# Mutations in a minibinder against a Prevotellaceae DUF7336 domain-containing protein

The target was a DUF7336 domain-containing protein from Prevotellaceae.

Target sequence: MKKQKVFVLVQHGNDNQDYSSVDVAGVFHAKTAAKERIEEKKAEILGFYKEEYPDCYEVTEDEEEASWCCSCKSSPMFDELVLTEKEVE

Starting minibinder: SEEEEKEKETIKILNALKETEETLKKVAKKYIKKKTEAKKKKVERYFKVFLFLLEKLAEVAEPSLVLDTLKKYFFLIIKIKKILN

Modelled complex:
Amino acid sequence: MKKQKVFVLVQHGNDNQDYSSVDVAGVFHAKTAAKERIEEKKAEILGFYKEEYPDCYEVTEDEEEASWCCSCKSSPMFDELVLTEKEVE
Amino acid sequence: SEEEEKEKETIKILNALKETEETLKKVAKKYIKKKTEAKKKKVERYFKVFLFLLEKLAEVAEPSLVLDTLKKYFFLIIKIKKILN
């Protein structure tokens, strides 16, 4: 009786229209698949911020929280990726 | 109608304020426990969102509701400012 694990990638966002959003960007059985998806999402998010907020964006990582965030210093805009392990019985 | 749209927007903002308050409290606790730059920036990020939502509320809601909301969150705002400095 071995507990199964999945990796859930969540994207948290803030913008002027919905003020807050949470999306499940993927659910994976393998951490390597989650990491590939994370890199795709990072590139997508960073591309948006480099185009829209080229002079004010910043990236923050917290290894302890398994989180990556791109935000703007001069605006409440941000997009955060968090990878969570969940046990499934 | 314009009044119905303002009421919908007011409710939307109040809900976002409540969600942001809950998240802000959680991230502030984590920062107090372990004062890293990443955790400080997360508190600052959610605090900025919180203050932005209060500004948006002031643009659409009745003045009495805005005042009541500011009174409700006054001590939270002071507390967050203190822990960031």

All structures and binding effects described here were predicted by computation, and experiments might show otherwise.

## Lys48 to Arg

Changing Lys48 to Arg, in the binder's second helix, was expected to help binding, and the variant became the incumbent, the best design so far. Lysine had hydrogen-bonded to the target backbone at Cys72, Lys73 and Ser75 and rested against Ser75 and Pro76. Arginine kept the Ser75 bond and lay against Lys73 instead. Its broad guanidinium group may fit this loop better, although the contacts alone did not explain the gain.

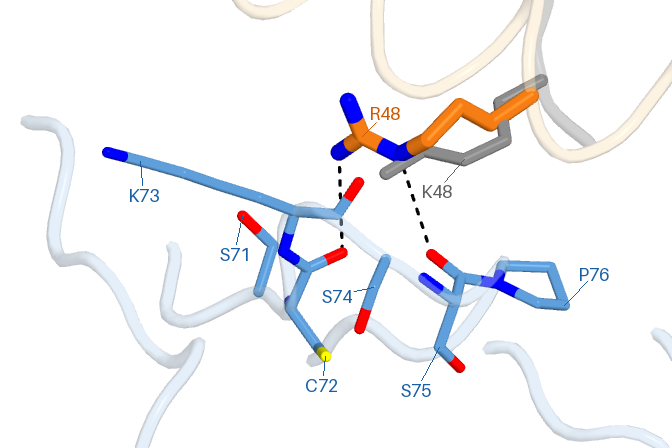
Lys48 to Arg beside target Cys72 to Pro76, with the old side chain gray, the new one orange and target residues blue. These views use one predicted model apiece and draw its polar contacts as dashes; the text counts only contacts that most of the models share.

## Ala38 to Asp

Ala38 to Asp was expected to hurt greatly and was discarded. The small alanine, on the second helix, had sat against target Asp62, and the variant could not be placed reliably on the target. Crowding two carboxylates together was the likely cause.

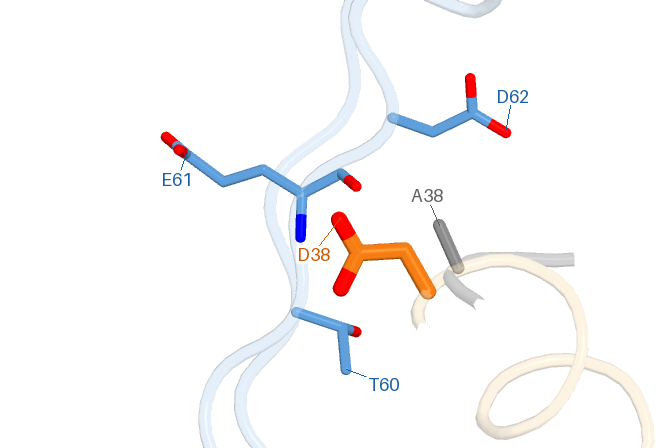
Ala38 to Asp near target Thr60, Glu61 and Asp62.

## Ala16 to Asn, Tyr46 to His and Phe52 to Trp

Together, Ala16 to Asn, Tyr46 to His and Phe52 to Trp were predicted to help, and all were kept. On the first helix, the binder's Asn16 retained contact with target Tyr19 and added a hydrogen bond to the Ser20 backbone. His46 stayed against target Phe78 but gave up the tyrosine's contacts with His12. Trp52 brought a larger ring to the same target residues, Asn16, Tyr19 and Pro76. No single mutation could be credited.

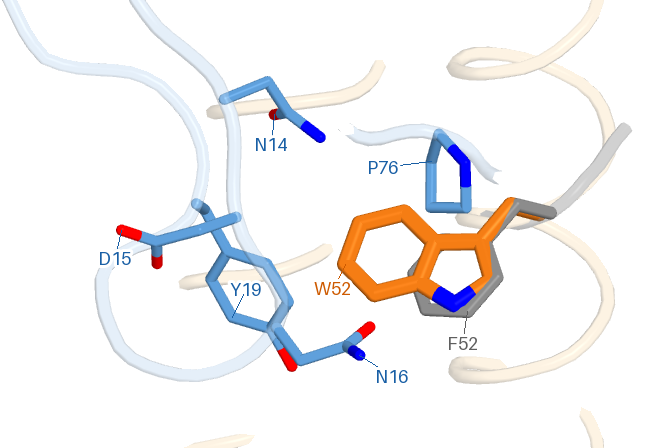
Phe52 to Trp among target Asn16, Tyr19 and Pro76.

## Lys12 to Glu, Glu19 to Ala and Arg45 to Lys

The combination of Lys12 to Glu, Glu19 to Ala and Arg45 to Lys was expected to hurt badly and was dropped. The binder's Glu12 still touched target Tyr19, while Ala19 lost a faint contact with Ser20. Lys45 formed a salt bridge with target Glu80 and stayed against Cys69 and Phe78, but lost Ser71. Charge reversal beside an acidic target loop may have contributed, as may the narrower tip of lysine.

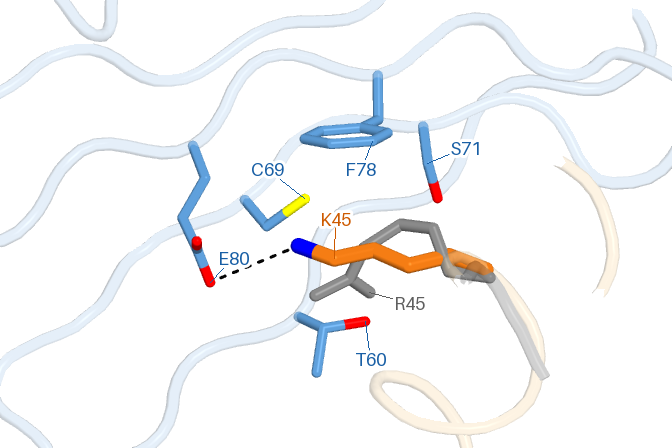
Arg45 to Lys near target Cys69, Ser71, Phe78 and Glu80.

## Arg48 to Lys and Trp52 to Phe

Reverting Arg48 to Lys and Trp52 to Phe was expected to hurt considerably, so the incumbent stood. Lysine made the same three backbone hydrogen bonds that arginine now made, but leaned on target Pro76 rather than Lys73. Phenylalanine no longer reached target Tyr19, and the binder's Asn16 lost its bond to Ser20. The larger side chains seemed to offer packing beyond what hydrogen bonds supplied.

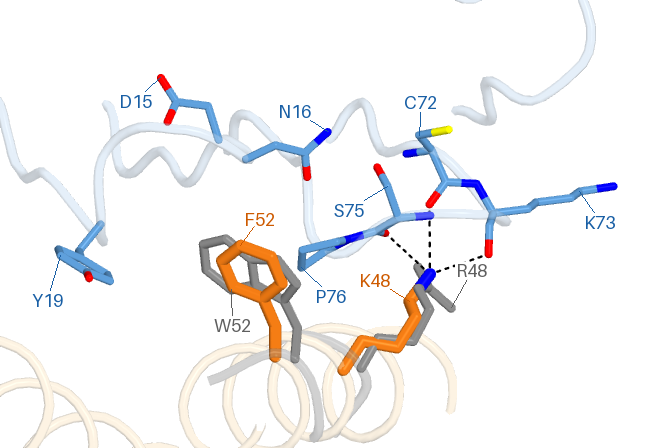
Arg48 to Lys and Trp52 to Phe near target Tyr19, Lys73 and Pro76.

## Glu19 to Ser, Arg48 to Leu and Leu53 to Asp

Glu19 to Ser, Arg48 to Leu and Leu53 to Asp were jointly predicted to hurt severely, and none was kept. Leu48 lay along target Ser74 to Pro76, but its hydrocarbon side chain could not hydrogen-bond to the backbone. Asp53 abandoned target Tyr19, which the leucine had covered, and Ser19 made no lasting contact. Both polar anchoring and hydrophobic packing appeared to suffer.

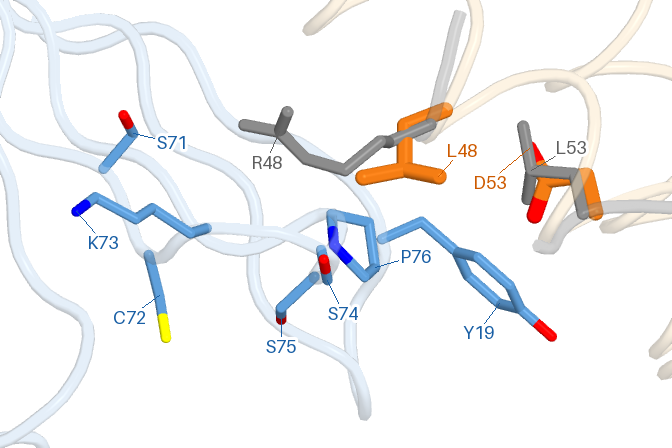
Arg48 to Leu and Leu53 to Asp near target Tyr19 and Cys72 to Pro76.

## Thr23 to Ile and Lys26 to Glu

Thr23 to Ile with Lys26 to Glu, both in the first helix, was expected to help and gave a new incumbent. Neither original residue had engaged the target consistently, and afterwards only Ile23 grazed target His12. So little contact left the gain unexplained.

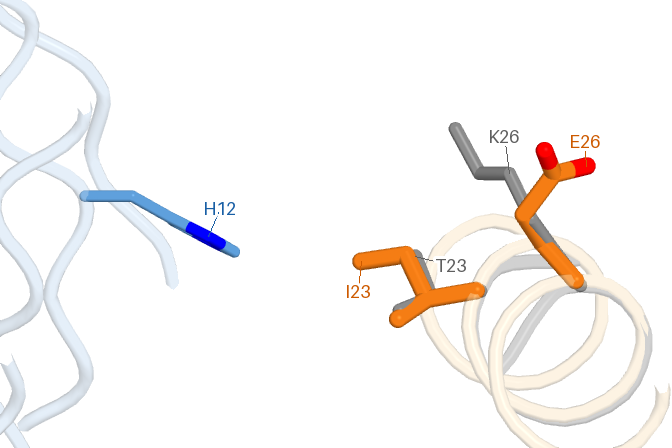
Thr23 to Ile and Lys26 to Glu, with target His12.

## Lys30 to Leu, Lys33 to Glu and Phe50 to Leu

Lys30 to Leu, Lys33 to Glu and Phe50 to Leu were also predicted to help, and were carried forward. Leu30 gave up a salt bridge with target Glu65, while positions 33 and 50 remained off the interface. Elsewhere, the binder's Ile13 met target Tyr19, Glu19 hydrogen-bonded to His12, and Arg48 regained its bond to the Cys72 backbone. The helices may have settled into a better position.

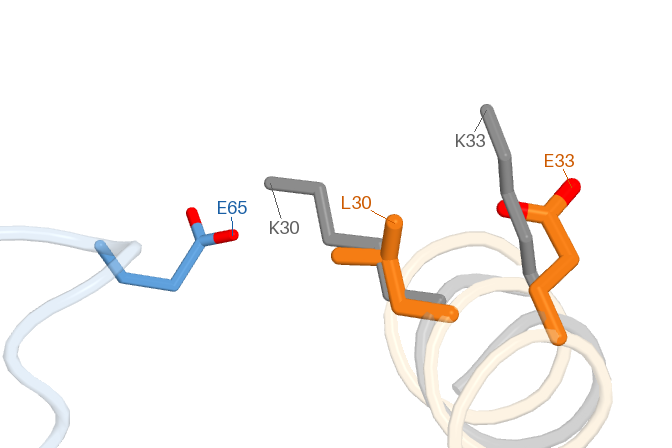
Lys30 to Leu and Lys33 to Glu, with target Glu65.

## Glu44 to Gln

Glu44 to Gln was expected to make little difference and was not adopted. Neither side chain at this second-helix position held a contact with the target, which probably made the charge unimportant.

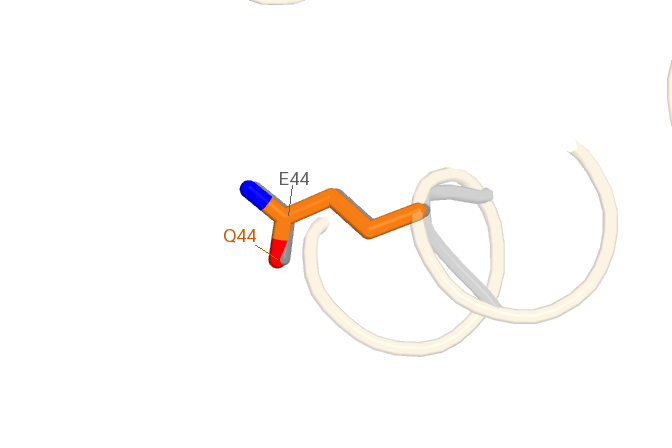
Glu44 to Gln, with no target residue close enough to be drawn.

## Asn16 to Ala and Arg48 to Lys

Returning the binder's Asn16 to Ala and Arg48 to Lys was expected to hurt a great deal, and the incumbent remained. Alanine only brushed target Tyr19 and Ser20, losing the backbone hydrogen bond. Lysine again kept its bonds but no longer lay against target Lys73. The binder's Glu19 also lost His12, so both ends of this face seemed to loosen.

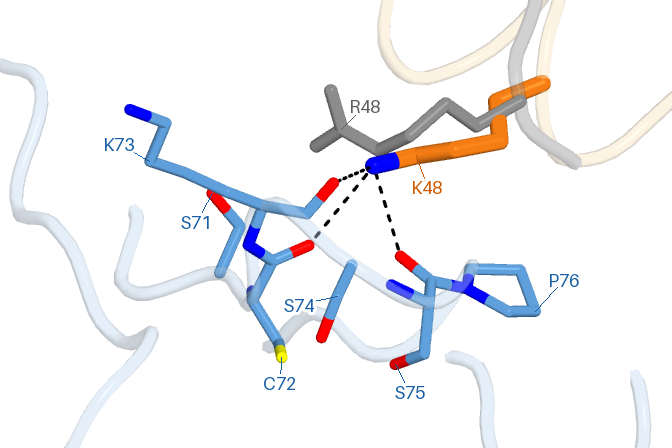
Arg48 to Lys beside target Cys72 to Pro76.

## Leu30 to Phe, Lys41 to His and Lys56 to Tyr

A trial of Leu30 to Phe, Lys41 to His and Lys56 to Tyr was predicted to hurt heavily and was rejected. His41 hydrogen-bonded to target Thr60 but lost lysine's salt bridge with Glu58, and Phe30 made no steady contact. Tyr56 settled against target Tyr19, while the binder's Glu9 and Ile13 lost their packing there. The new ring may have displaced existing partners.

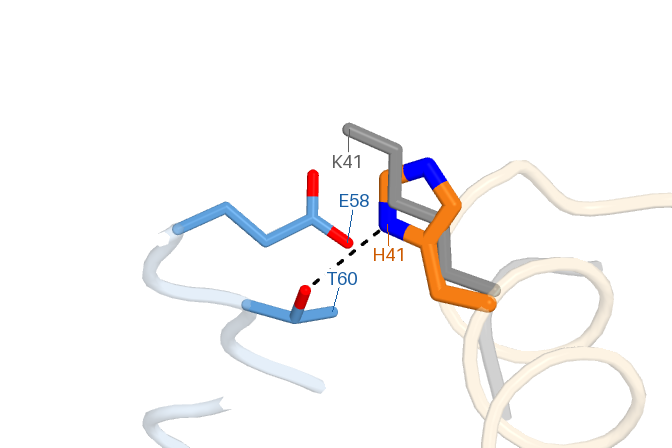
Lys41 to His near target Glu58 and Thr60.

## Asn16 to Lys and Glu19 to Gln

In the binder's first helix, Asn16 to Lys with Glu19 to Gln was expected to hurt sharply, and was set aside. Lys16 preserved the asparagine's contacts and added another hydrogen bond to target Ser20. Gln19, however, lost the glutamate's bonds to target His12 and Ser20, perhaps because a neutral amide accepts hydrogen bonds less strongly than a carboxylate.

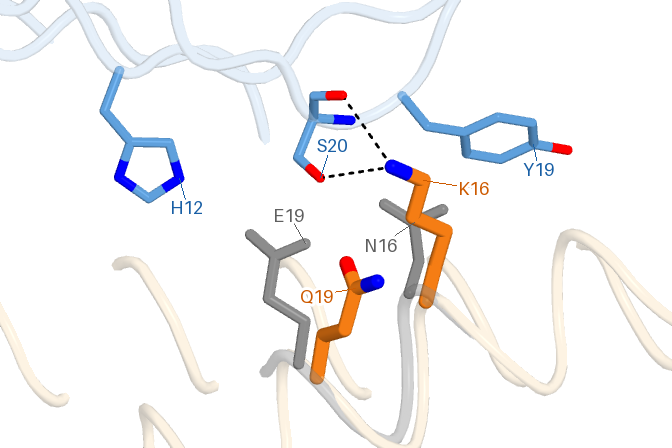
Asn16 to Lys and Glu19 to Gln near target His12, Tyr19 and Ser20.

## Ile23 to Ala, Arg45 to Tyr and Arg48 to Tyr

Ile23 to Ala, Arg45 to Tyr and Arg48 to Tyr were together expected to hurt greatly and were discarded. No dependable binding arrangement emerged. Ile23 had only skimmed target His12, so the likelier cause lay with the tyrosines, whose rigid, neutral rings would poorly replace Arg45's salt bridge with target Glu80 and Arg48's backbone bonds.

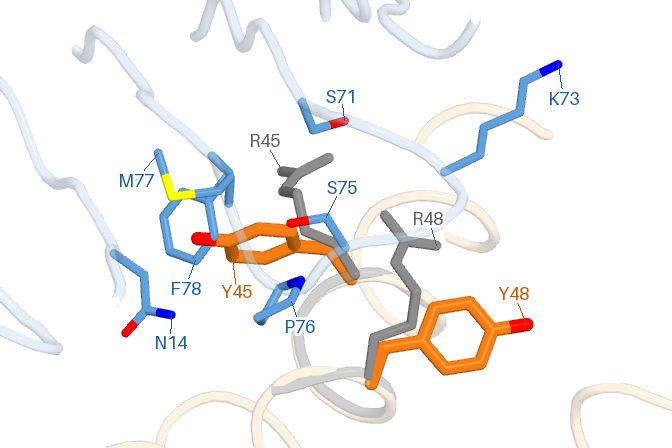
Arg45 to Tyr and Arg48 to Tyr, laid onto the incumbent's pose, near target Ser71, Lys73, Pro76 and Phe78.

## Lys79 to Ser

Predicted binding was essentially unchanged by Lys79 to Ser, which was not retained. This third-helix position had no stable contact with the target before or after.

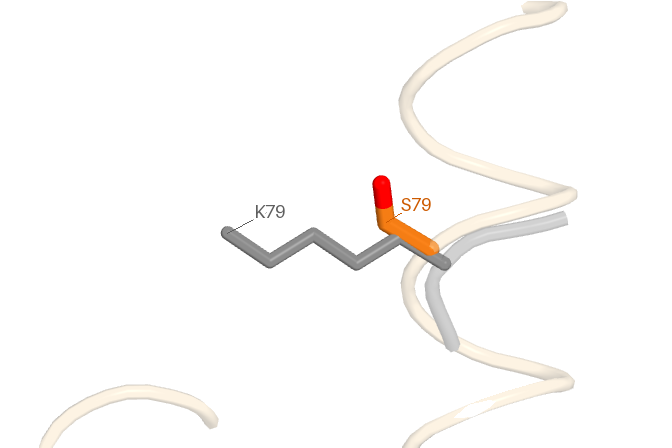
Lys79 to Ser, with no target residue near enough to be drawn.

## Glu9 to Tyr and Lys41 to Tyr

Glu9 to Tyr with Lys41 to Tyr was expected to hurt, and the incumbent held. Tyr9 reproduced the glutamate's hydrogen bond and packing with target Tyr19. Tyr41 kept target Thr60 but lost Glu58, which again suggested that a positive charge suited position 41.

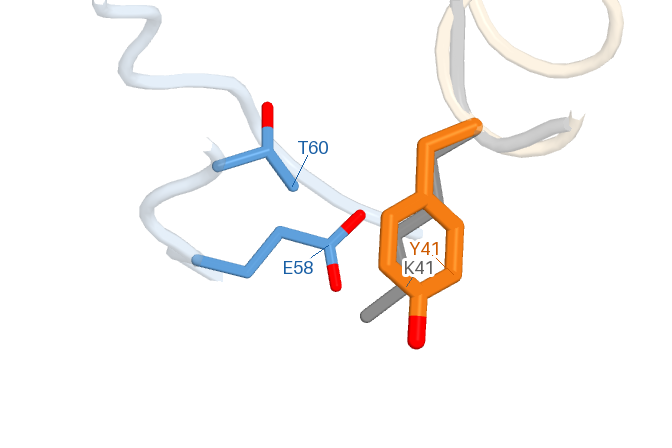
Lys41 to Tyr near target Glu58 and Thr60.

## Asn16 to Lys, Glu19 to Gln and Trp52 to Phe

Combining the binder's Asn16 to Lys and Glu19 to Gln with Trp52 to Phe was predicted to hurt badly, and the variant was dropped. Lys16 again added a bond to target Ser20 while Gln19 lost both of the glutamate's. Phe52 touched the same residues as tryptophan, though the binder's Glu9 no longer packed against target Tyr19. The first two mutations had already fared poorly as a pair, so the phenylalanine's share was unclear.

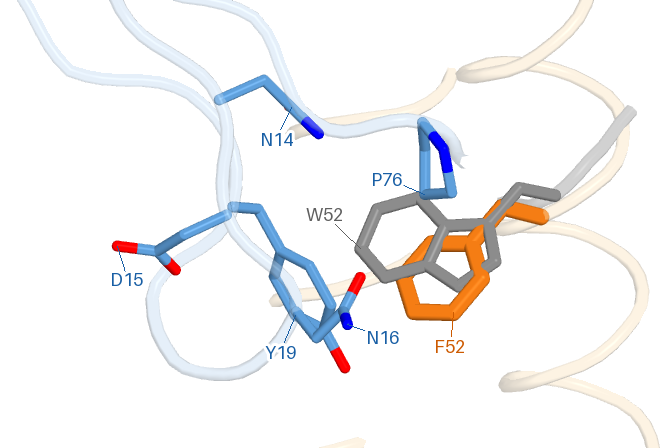
Trp52 to Phe among target Asn16, Tyr19 and Pro76.

## The resulting design and the target's preferences

The best design carried Asn16, Ile23, Glu26, Leu30, Glu33, His46, Arg48, Leu50 and Trp52. It was predicted to bind far better than the starting design, with a confidently modelled interface.

Final minibinder: SEEEEKEKETIKILNNLKETEEILKEVAKLYIEKKTEAKKKKVERHFRVLLWLLEKLAEVAEPSLVLDTLKKYFFLIIKIKKILN

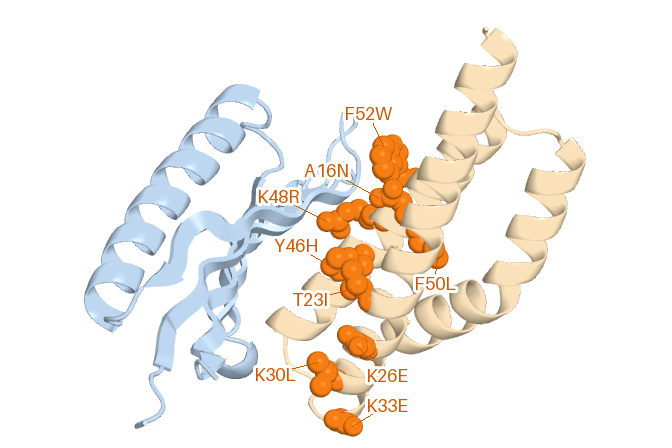
The final complex, with the target pale blue, the binder pale orange and side chains that differ from the start as orange spheres.

The predictions favored a basic second helix facing the target's acids: binder Lys39 at Asp62 and Glu64, Lys41 at Glu58, and Lys42 and Arg45 at Glu80, supported by the loop residue Lys34 at Glu64. Position 38 suited a small, neutral side chain beside Asp62. Arginine was preferred at 48, bonding to the target backbone at Cys72, Lys73 and Ser75, a preference shown by a single mutation.

Farther along, binder His46 and Val49 covered target Phe78, and Trp52 spanned Asn16, Tyr19 and Pro76. Binder Glu9, Lys12, Ile13, Asn16 and Leu53 also surrounded target Tyr19, while Asn16 and Glu19 supplied hydrogen bonds to Ser20 and, from the glutamate, His12.

The predictions argued against aspartate at binder position 38. With less certainty, because the mutations came in groups, they also disfavored replacing the positive residues at 41, 45 and 48 with neutral ones, removing the carboxylate at 19, shrinking Trp52 or putting an acid at 53.